# Side-chain changes in a nanobody designed against human TLR5

The target is human Toll-like receptor 5 (TLR5).

Target sequence: YKYDAYLCFSSKDFTWVQNALLKHLDTQYSDQNRFNLCFEERDFVPGENRIANIQDAIWNSRKIVCLVSRHFLRDGWCLEAFSYAQGRCLSDLNSALIMVVVGSLSQYQLMKHQSIRGFVQKQQYLRWPEDLQDVGWFLHKLSQQI

Starting nanobody, numbered sequentially like the target: EVQLVESGGGLVQPGGSLRLSCAASGFTFSDYAMGWFRQAPGQEREFVALISWSGGRTDYSDSAKGRFTISRDNAKNTVYLQMNSLKPEDTGVYFCAAVEYIYDSSGTYDYWGQGTQVTVSS

Folding the sequences together gives this model.
């Protein structure tokens, strides 16, 4: 695979993604970091079809990390990427899709979205912590799943 | 338009108390974590307190712990800072800030208020 993981997130969450995840995980942000990550704002080819870029990122990445916020759920491209990544995971014997819930999203709010409902029902997701003291623990746990 | 408007600052003697308020508008308040920061003249802005969107989690700086209490009322779109046992070193401009997702005590918040002056002097 070209990338260790593709990070799928709404562009509205980019500042959080950069400071919370990329700064600590991505090798281009620091040579002390572990993973070669892919994300739209840096790695997508300008002028290419956005769906083609999403599909290429999914197939060229060992893992797909979907950062599910309220902005993610309001973005049709993010939901389509989630559904497409699920299709890849069904063709592989190992799960490649990691779901991370971010922000003040309840189980009820998550269940409204058919694309993610299977993951939500099975509790197959990580949740970004409300407590600053748990951020380091979360980053370690996410790193183990990538 | 997003607005964060602080109030409740003033002059107080050492050992006294103040209650700061920050009224928020222009965004869904219950989706945001809220913080208080302070800045003394010639100093960098420093973290004071943080409260999660639900109010269930709070964090304080070492200097605030045990003396200050952050709280919120989501029905009134308001966050509060109760400051007790005030010291001259608490003097500064106090800022309210909002962020959707907590990731550290420093760093980039989405929105900031204009500040309210707190002066602790005998």
């Amino acid at each position: 695979y070209k990338y260790d993981a593709y990070l799928c997130f709404s562009s509205k969450d980019f500042t959080w993604v950069q400071n919370a995840l990329l700064k600590h995980l991505d090798t281009q942000y620091s040579d002390q970091n572990r993973f070669n990550l892919c994300f739209e704002e840096r790695d997508f080819v300008p002028g290419e079809n956005r769906i083609a870029n999403i599909q290429d990122a999914i197939w060229n990445s060992r893992k797909i990390v979907c950062l599910v916020s309220r902005h993610f759920l309001r973005d049709g491209w993010c939901l389509e990427a989630f559904s497409y990544a699920q299709g890849r995971c069904l063709s592989d014997l190992n799960s490649a899709l990691i779901m991370v819930v971010v922000g003040s999203l309840s189980q009820y709010q998550l269940m409204k979205h058919q694309s993610i409902r299977g993951f939500v029902q099975k509790q197959q997701y990580l949740r970004w912590p409300e407590d600053l003291q748990d951020v380091g623990w979360f980053l370690h746990k996410l790193s183990q799943q990538i | 338009e997003v607005q964060l408007v602080e109030s409740g600052g003033g002059l107080v003697q050492p050992g006294g108390s103040l209650r700061l308020s920050c009224a928020a508008s222009g965004f869904t308040f219950s989706d945001y974590a809220m913080g208080w920061f302070r800045q003394a003249p010639g100093q960098e802005r420093e973290f004071v307190a943080l409260i999660s969107w639900s109010g269930g989690r709070t964090d304080y700086s070492d200097s605030a712990k045990g003396r200050f209490t952050i709280s919120r009322d989501n029905a009134k779109n308001t966050v509060y800072l109760q400051m007790n046992s005030l010291k001259p070193e608490d003097t500064g401009v106090y800022f309210c800030a909002a962020v959707e997702y907590i990731y550290d005590s420093s760093g980039t918040y989405d929105y900031w208020g204009q500040g309210t002056q707190v002066t602790v002097s005998s």

All structures and binding differences described here come from computational prediction, not measurement.

## Trial 1: D31E and Y101T

The starting design is the first reference. Its D31, in CDR1, forms a salt bridge with target R70 and a hydrogen bond with S104. Its Y101, in CDR3, hydrogen-bonds to target D13 and lies against W16, V102 and G103.

Bearing D31E and Y101T, the binder is predicted to bind less strongly, and both changes are dropped. E31 keeps the salt bridge but loses target S104, while T101 gives up target D13 and G103 and gains W128. Either loss could be responsible.

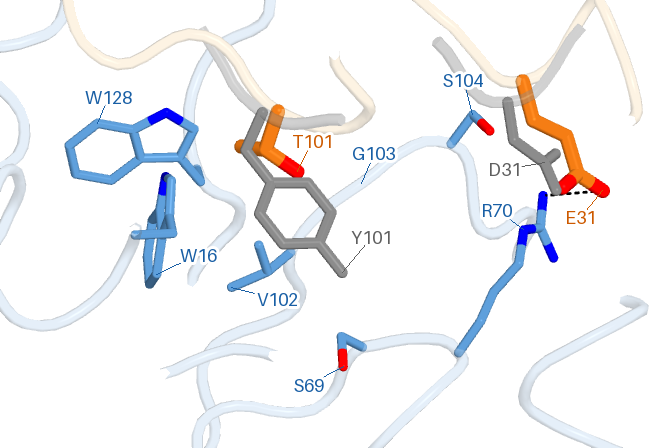
Y101T and D31E near target W16, R70 and V102, with old side chains gray, new ones orange and target residues blue. The close-ups each come from a single predicted structure, whose polar contacts are dashed; the discussion ignores those that don't recur across predictions.

## Trial 2: W53R and R57S

In CDR2, W53 rests on target G103, S104 and E130, while R57 touches target E130 and pairs with D131.

Under W53R and R57S, predicted binding is better, and this variant becomes the reference. R53 forms a salt bridge with target E130 and bonds to the G103 backbone, while S57 hydrogen-bonds to target D131. Both plausibly suit this acidic loop, but their effects are not separated.

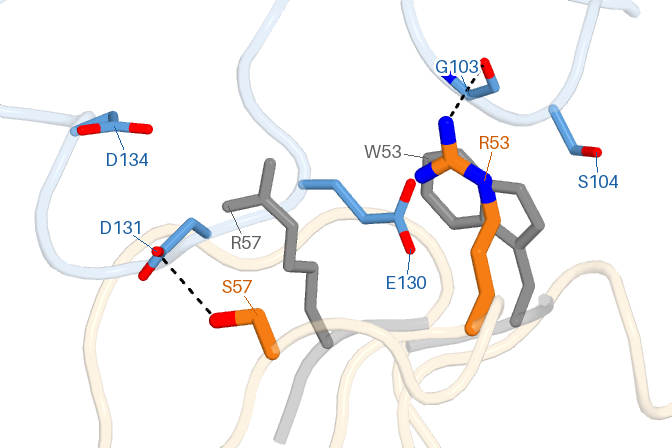
W53R and R57S beside target G103, E130 and D131.

## Trial 3: R53W and Y103L

Binder R53 pairs with target E130. Y103, in CDR3, covers target W16, N19 and A20 and hydrogen-bonds to N19.

The R53W/Y103L variant is expected to bind less avidly than the reference and is discarded. W53 cannot keep the salt bridge, L103 loses target N19, and binder E100 loses its pairing with target R70. Leucine may be too short and nonpolar for this helix.

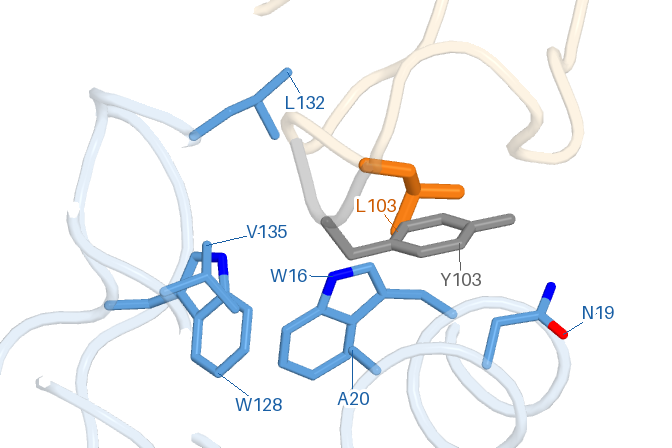
Y103L against target W16, N19 and A20.

## Trial 4: R53W and S54R

Binder R53 and S54 both engage target E130, by a salt bridge and hydrogen bonds respectively.

With R53W and S54R, the binder has about the same modelled affinity, so the reference stands. R54 takes over the salt bridge and W53 lies along target G103, S104 and E130, suggesting an even exchange.

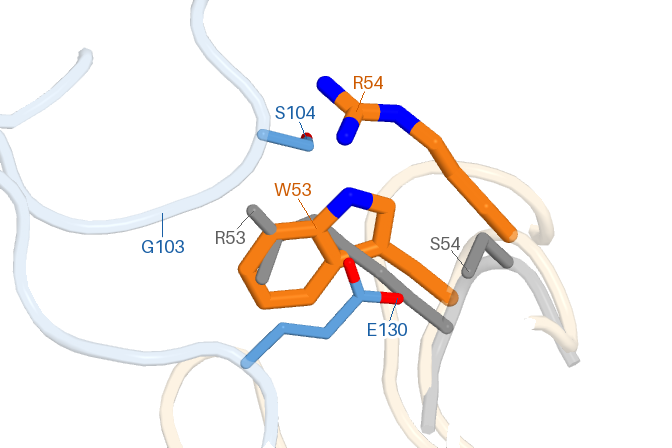
R53W and S54R around target G103, S104 and E130.

## Trial 5: R53W and Y109F

Binder R53 contacts target G103, S104 and E130, whereas Y109, in CDR3, has no stable contact.

Under R53W and Y109F, computed binding is slightly better, and both changes are kept. W53 touches target S104 and E130, F109 stays unengaged, and binder E100 regains a hydrogen bond to target H71. The salt bridge from position 53 appears dispensable.

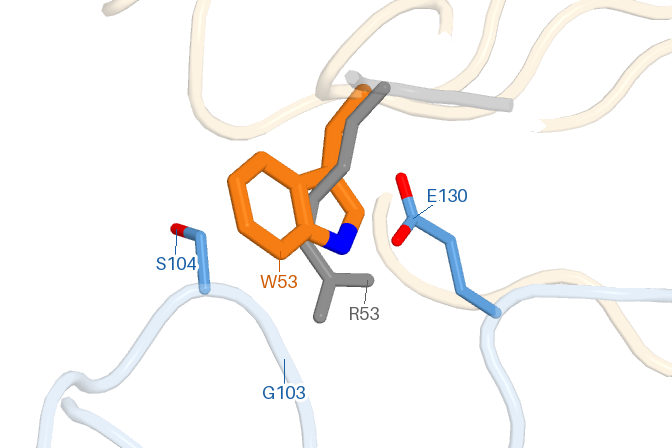
R53W next to target G103, S104 and E130.

## Trial 6: S105E and F109Y

In CDR3, S105 only grazes target L132, and F109 has no steady partner.

The S105E/F109Y variant is predicted to bind more avidly than the reference and replaces it. E105 remains marginal and Y109 unengaged, so the contacts do not explain the gain.

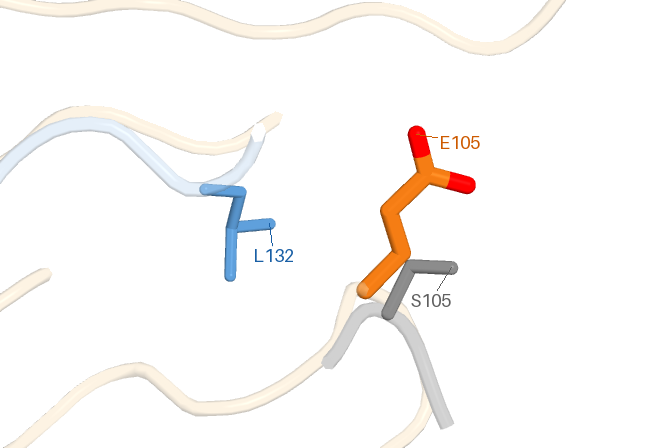
S105E near target L132.

## Trial 7: Y101W and E105S

Binder Y101 bonds to target D13 and nestles against W16, V102 and G103. Binder E105 brushes target L132.

Bearing Y101W and E105S, the binder is expected to bind far less strongly, and neither change is kept. W101 retains only target W16 and V102, while S105 stays peripheral. The bulkier indole, lacking a hydroxyl, may fit this site poorly.

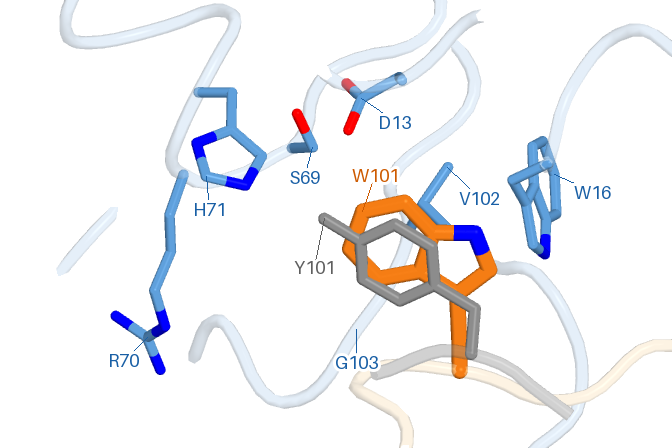
Y101W among target D13, W16, V102 and G103.

## Trial 8: A33H and E105S

A33, in CDR1, makes no stable contact, and binder E105 skims target L132.

Under A33H and E105S, predicted binding is better, giving a new reference. H33 just reaches target E130, and binder Y101 gains target S69. Binder E100 no longer sits near the like-charged target D13, though it loses its bond to H71. Reduced repulsion may help. Since E105S is tolerated here, Y101W probably caused the preceding loss.

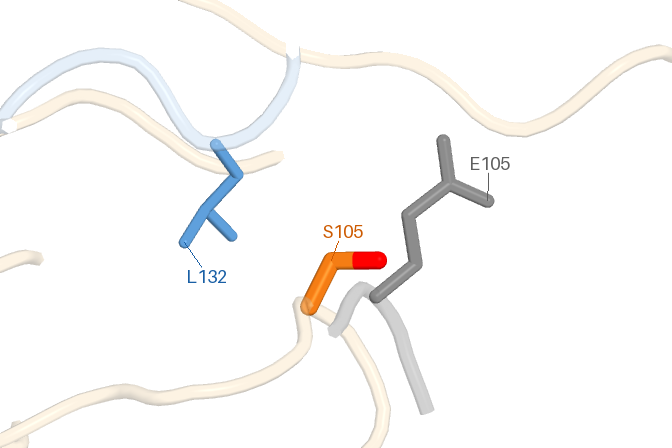
E105S beside target L132.

## Trial 9: H33A and Y103F

Binder H33 lightly touches target E130, and binder Y103 lies across target W16, N19 and A20.

The H33A/Y103F variant is predicted to bind far less avidly than the reference and is rejected. A33 has no partner, F103 keeps the same neighbours, and binder E100 again approaches target D13. The missing hydroxyl may matter, but the contacts do not account for so large a drop.

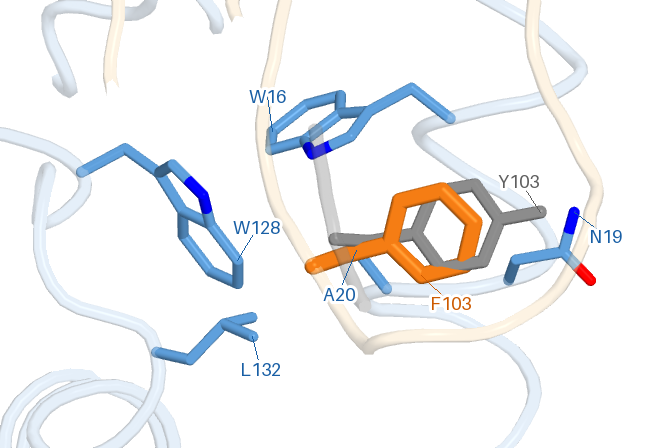
Y103F against target W16, N19 and A20.

## Trial 10: H33A and I102T

Binder H33 borders target E130. I102, in CDR3, rests on target L132 and makes backbone hydrogen bonds with W16 and W128.

Carrying H33A and I102T, the binder has similar computed affinity, and the reference stays. T102 keeps target L132 and W128 but loses the W16 bond. A smaller branched side chain seems sufficient.

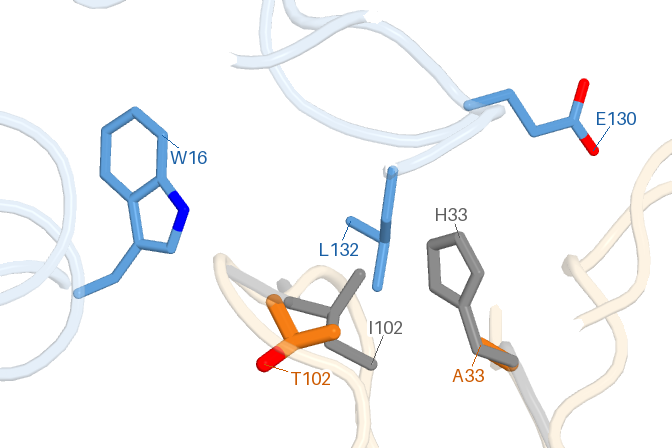
I102T and H33A with target W16, E130 and L132.

## Trial 11: H33A and L50F

L50, in CDR2, leans on target L132, while binder H33 grazes target E130.

Under H33A and L50F, modelled binding is essentially unaffected, and neither change is adopted. F50 also meets target L132, and binder Y103 gains a hydrogen bond to target H24. Position 50 apparently accepts either hydrophobic residue.

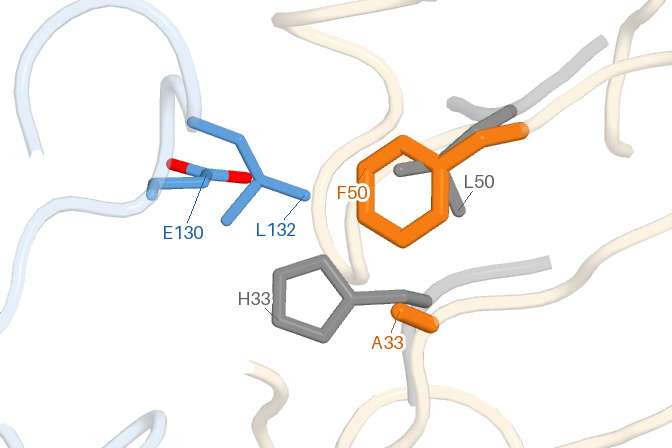
L50F and H33A near target E130 and L132.

## Trial 12: H33A and E100S

E100, in CDR3, forms a salt bridge with target R70, and binder H33 brushes target E130.

The H33A/E100S variant is expected to bind far less avidly than the reference and is dropped. Neither new residue holds a target contact. Because H33A also occurs in trials with little effect, the lost salt bridge is the likelier cause. The same reasoning implicates Y103F in trial 9.

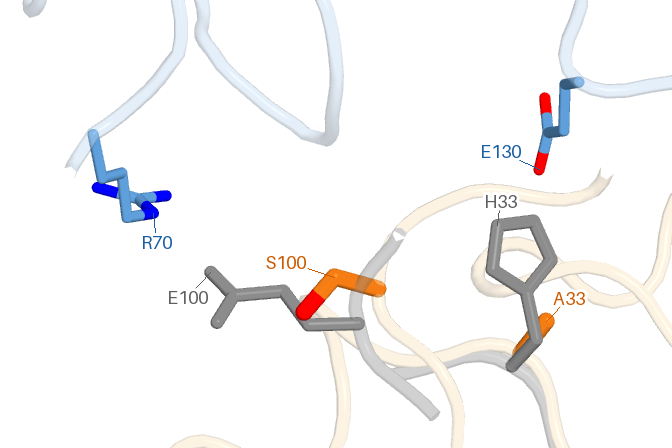
E100S and H33A with target R70 and E130.

## Trial 13: H33A and T108Y

T108, in CDR3, lacks a stable partner, and binder H33 scarcely reaches target E130.

Bearing H33A and T108Y, the binder is predicted to bind about as strongly, so the reference remains. Y108 now touches target T15, a contact that seems to add little.

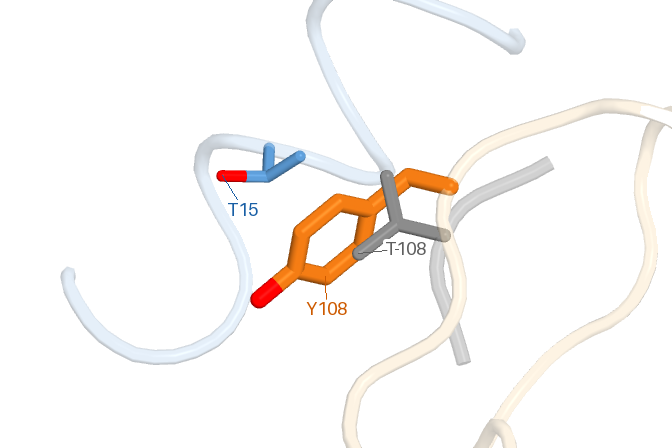
T108Y beside target T15.

## Trial 14: H33Y, D59L, S105A, S106E and G107Q

Binder H33 and S105 graze target E130 and L132 respectively. D59 in CDR2, and S106 and G107 in CDR3, make no stable contacts.

Under these changes, predicted binding is better, and all are carried forward. Y33 lies against target E130 and hydrogen-bonds to its backbone, and L59 meets target Q133. A105 remains marginal, with E106 and Q107 unengaged. The longer reach of tyrosine and the added leucine contact are plausible contributors, although no change is isolated.

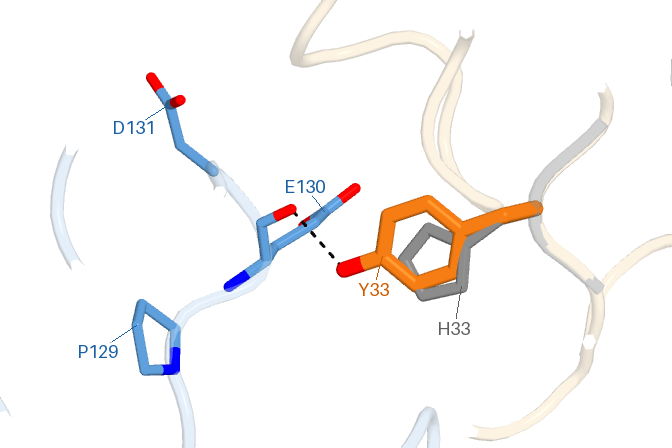
H33Y alongside target P129, E130 and D131.

## Trial 15: Y101R

Binder Y101 now sits among target W16, S69, H71, V102 and G103 and bonds to the R70 backbone.

The Y101R variant is predicted to bind less avidly than the reference and is not kept. R101 gains a salt bridge with target D13 but otherwise touches only W16 and V102, and binder I102 loses its bond to target W128. Charge pairing apparently cannot replace the fit of the tyrosine ring.

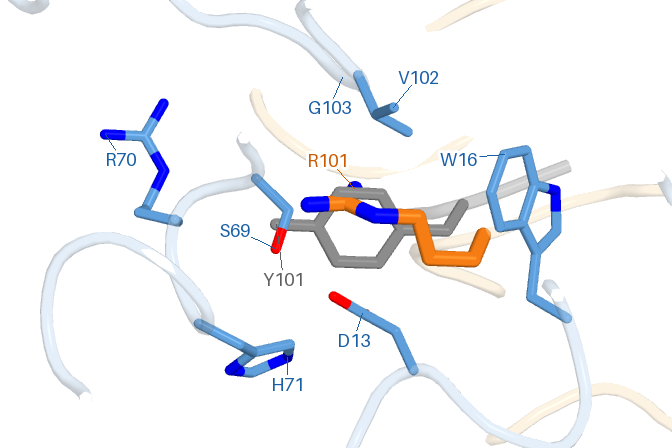
Y101R among target D13, W16, H71 and V102.

## Trial 16: I102L and T108E

Binder I102 touches target L132 and has backbone bonds with W16 and W128. Binder T108 is unengaged.

With I102L and T108E, the binder has roughly unchanged predicted affinity, and the reference is retained. L102 reproduces the old contacts, E108 adds none, and binder S57 loses its hydrogen bond to target D131. Backbone bonding may explain why position 102 tolerates different side chains.

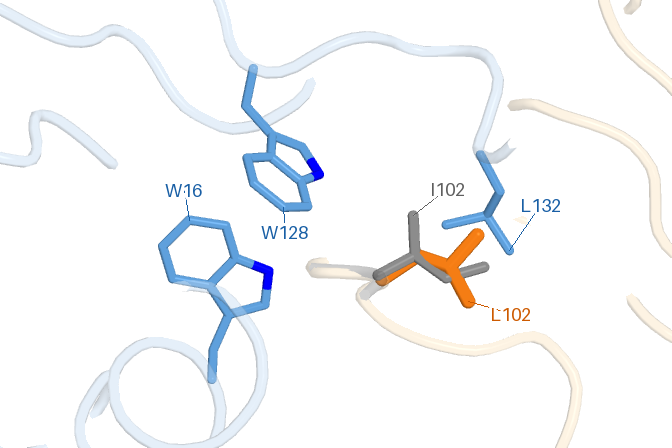
I102L near target W16, W128 and L132.

## The resulting design and the preferences of TLR5

The best design comes from trial 14 and differs from the start by A33Y, R57S, D59L, S105A, S106E and G107Q. It is predicted to bind far better than the starting nanobody, with a confidently modelled interface.

Final sequence: EVQLVESGGGLVQPGGSLRLSCAASGFTFSDYYMGWFRQAPGQEREFVALISWSGGSTLYSDSAKGRFTISRDNAKNTVYLQMNSLKPEDTGVYFCAAVEYIYDAEQTYDYWGQGTQVTVSS

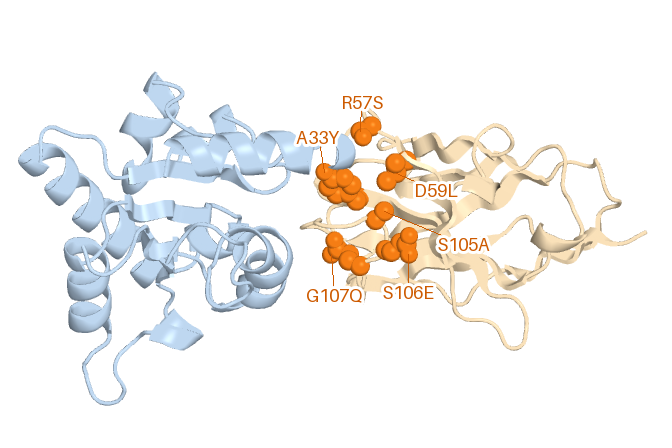
The final complex, with the target pale blue, the binder pale orange and side chains that differ from the start as orange spheres.

The predictions favor a CDR3 with glutamate at 100 to pair with target R70, tyrosine at 101 to fit among target W16, H71 and V102, and tyrosine at 103 to cover the target helix at W16, N19 and A20. Position 102 supplies backbone bonds and accepts isoleucine, leucine or threonine.

Around target E130 to Q133, they favor hydrogen-bond donors (binder Y33, S52, S54 and S57) flanked by nonpolar surfaces (binder W53 and L59), although individual contributions are unresolved. Arginine is not required opposite this acidic loop, and extra bulk at binder positions 50 or 108 brings no evident gain. The changes to avoid are removing the charge at 100 and replacing either tyrosine at 101 or 103, even with another aromatic residue, though among these only Y101R is tested alone.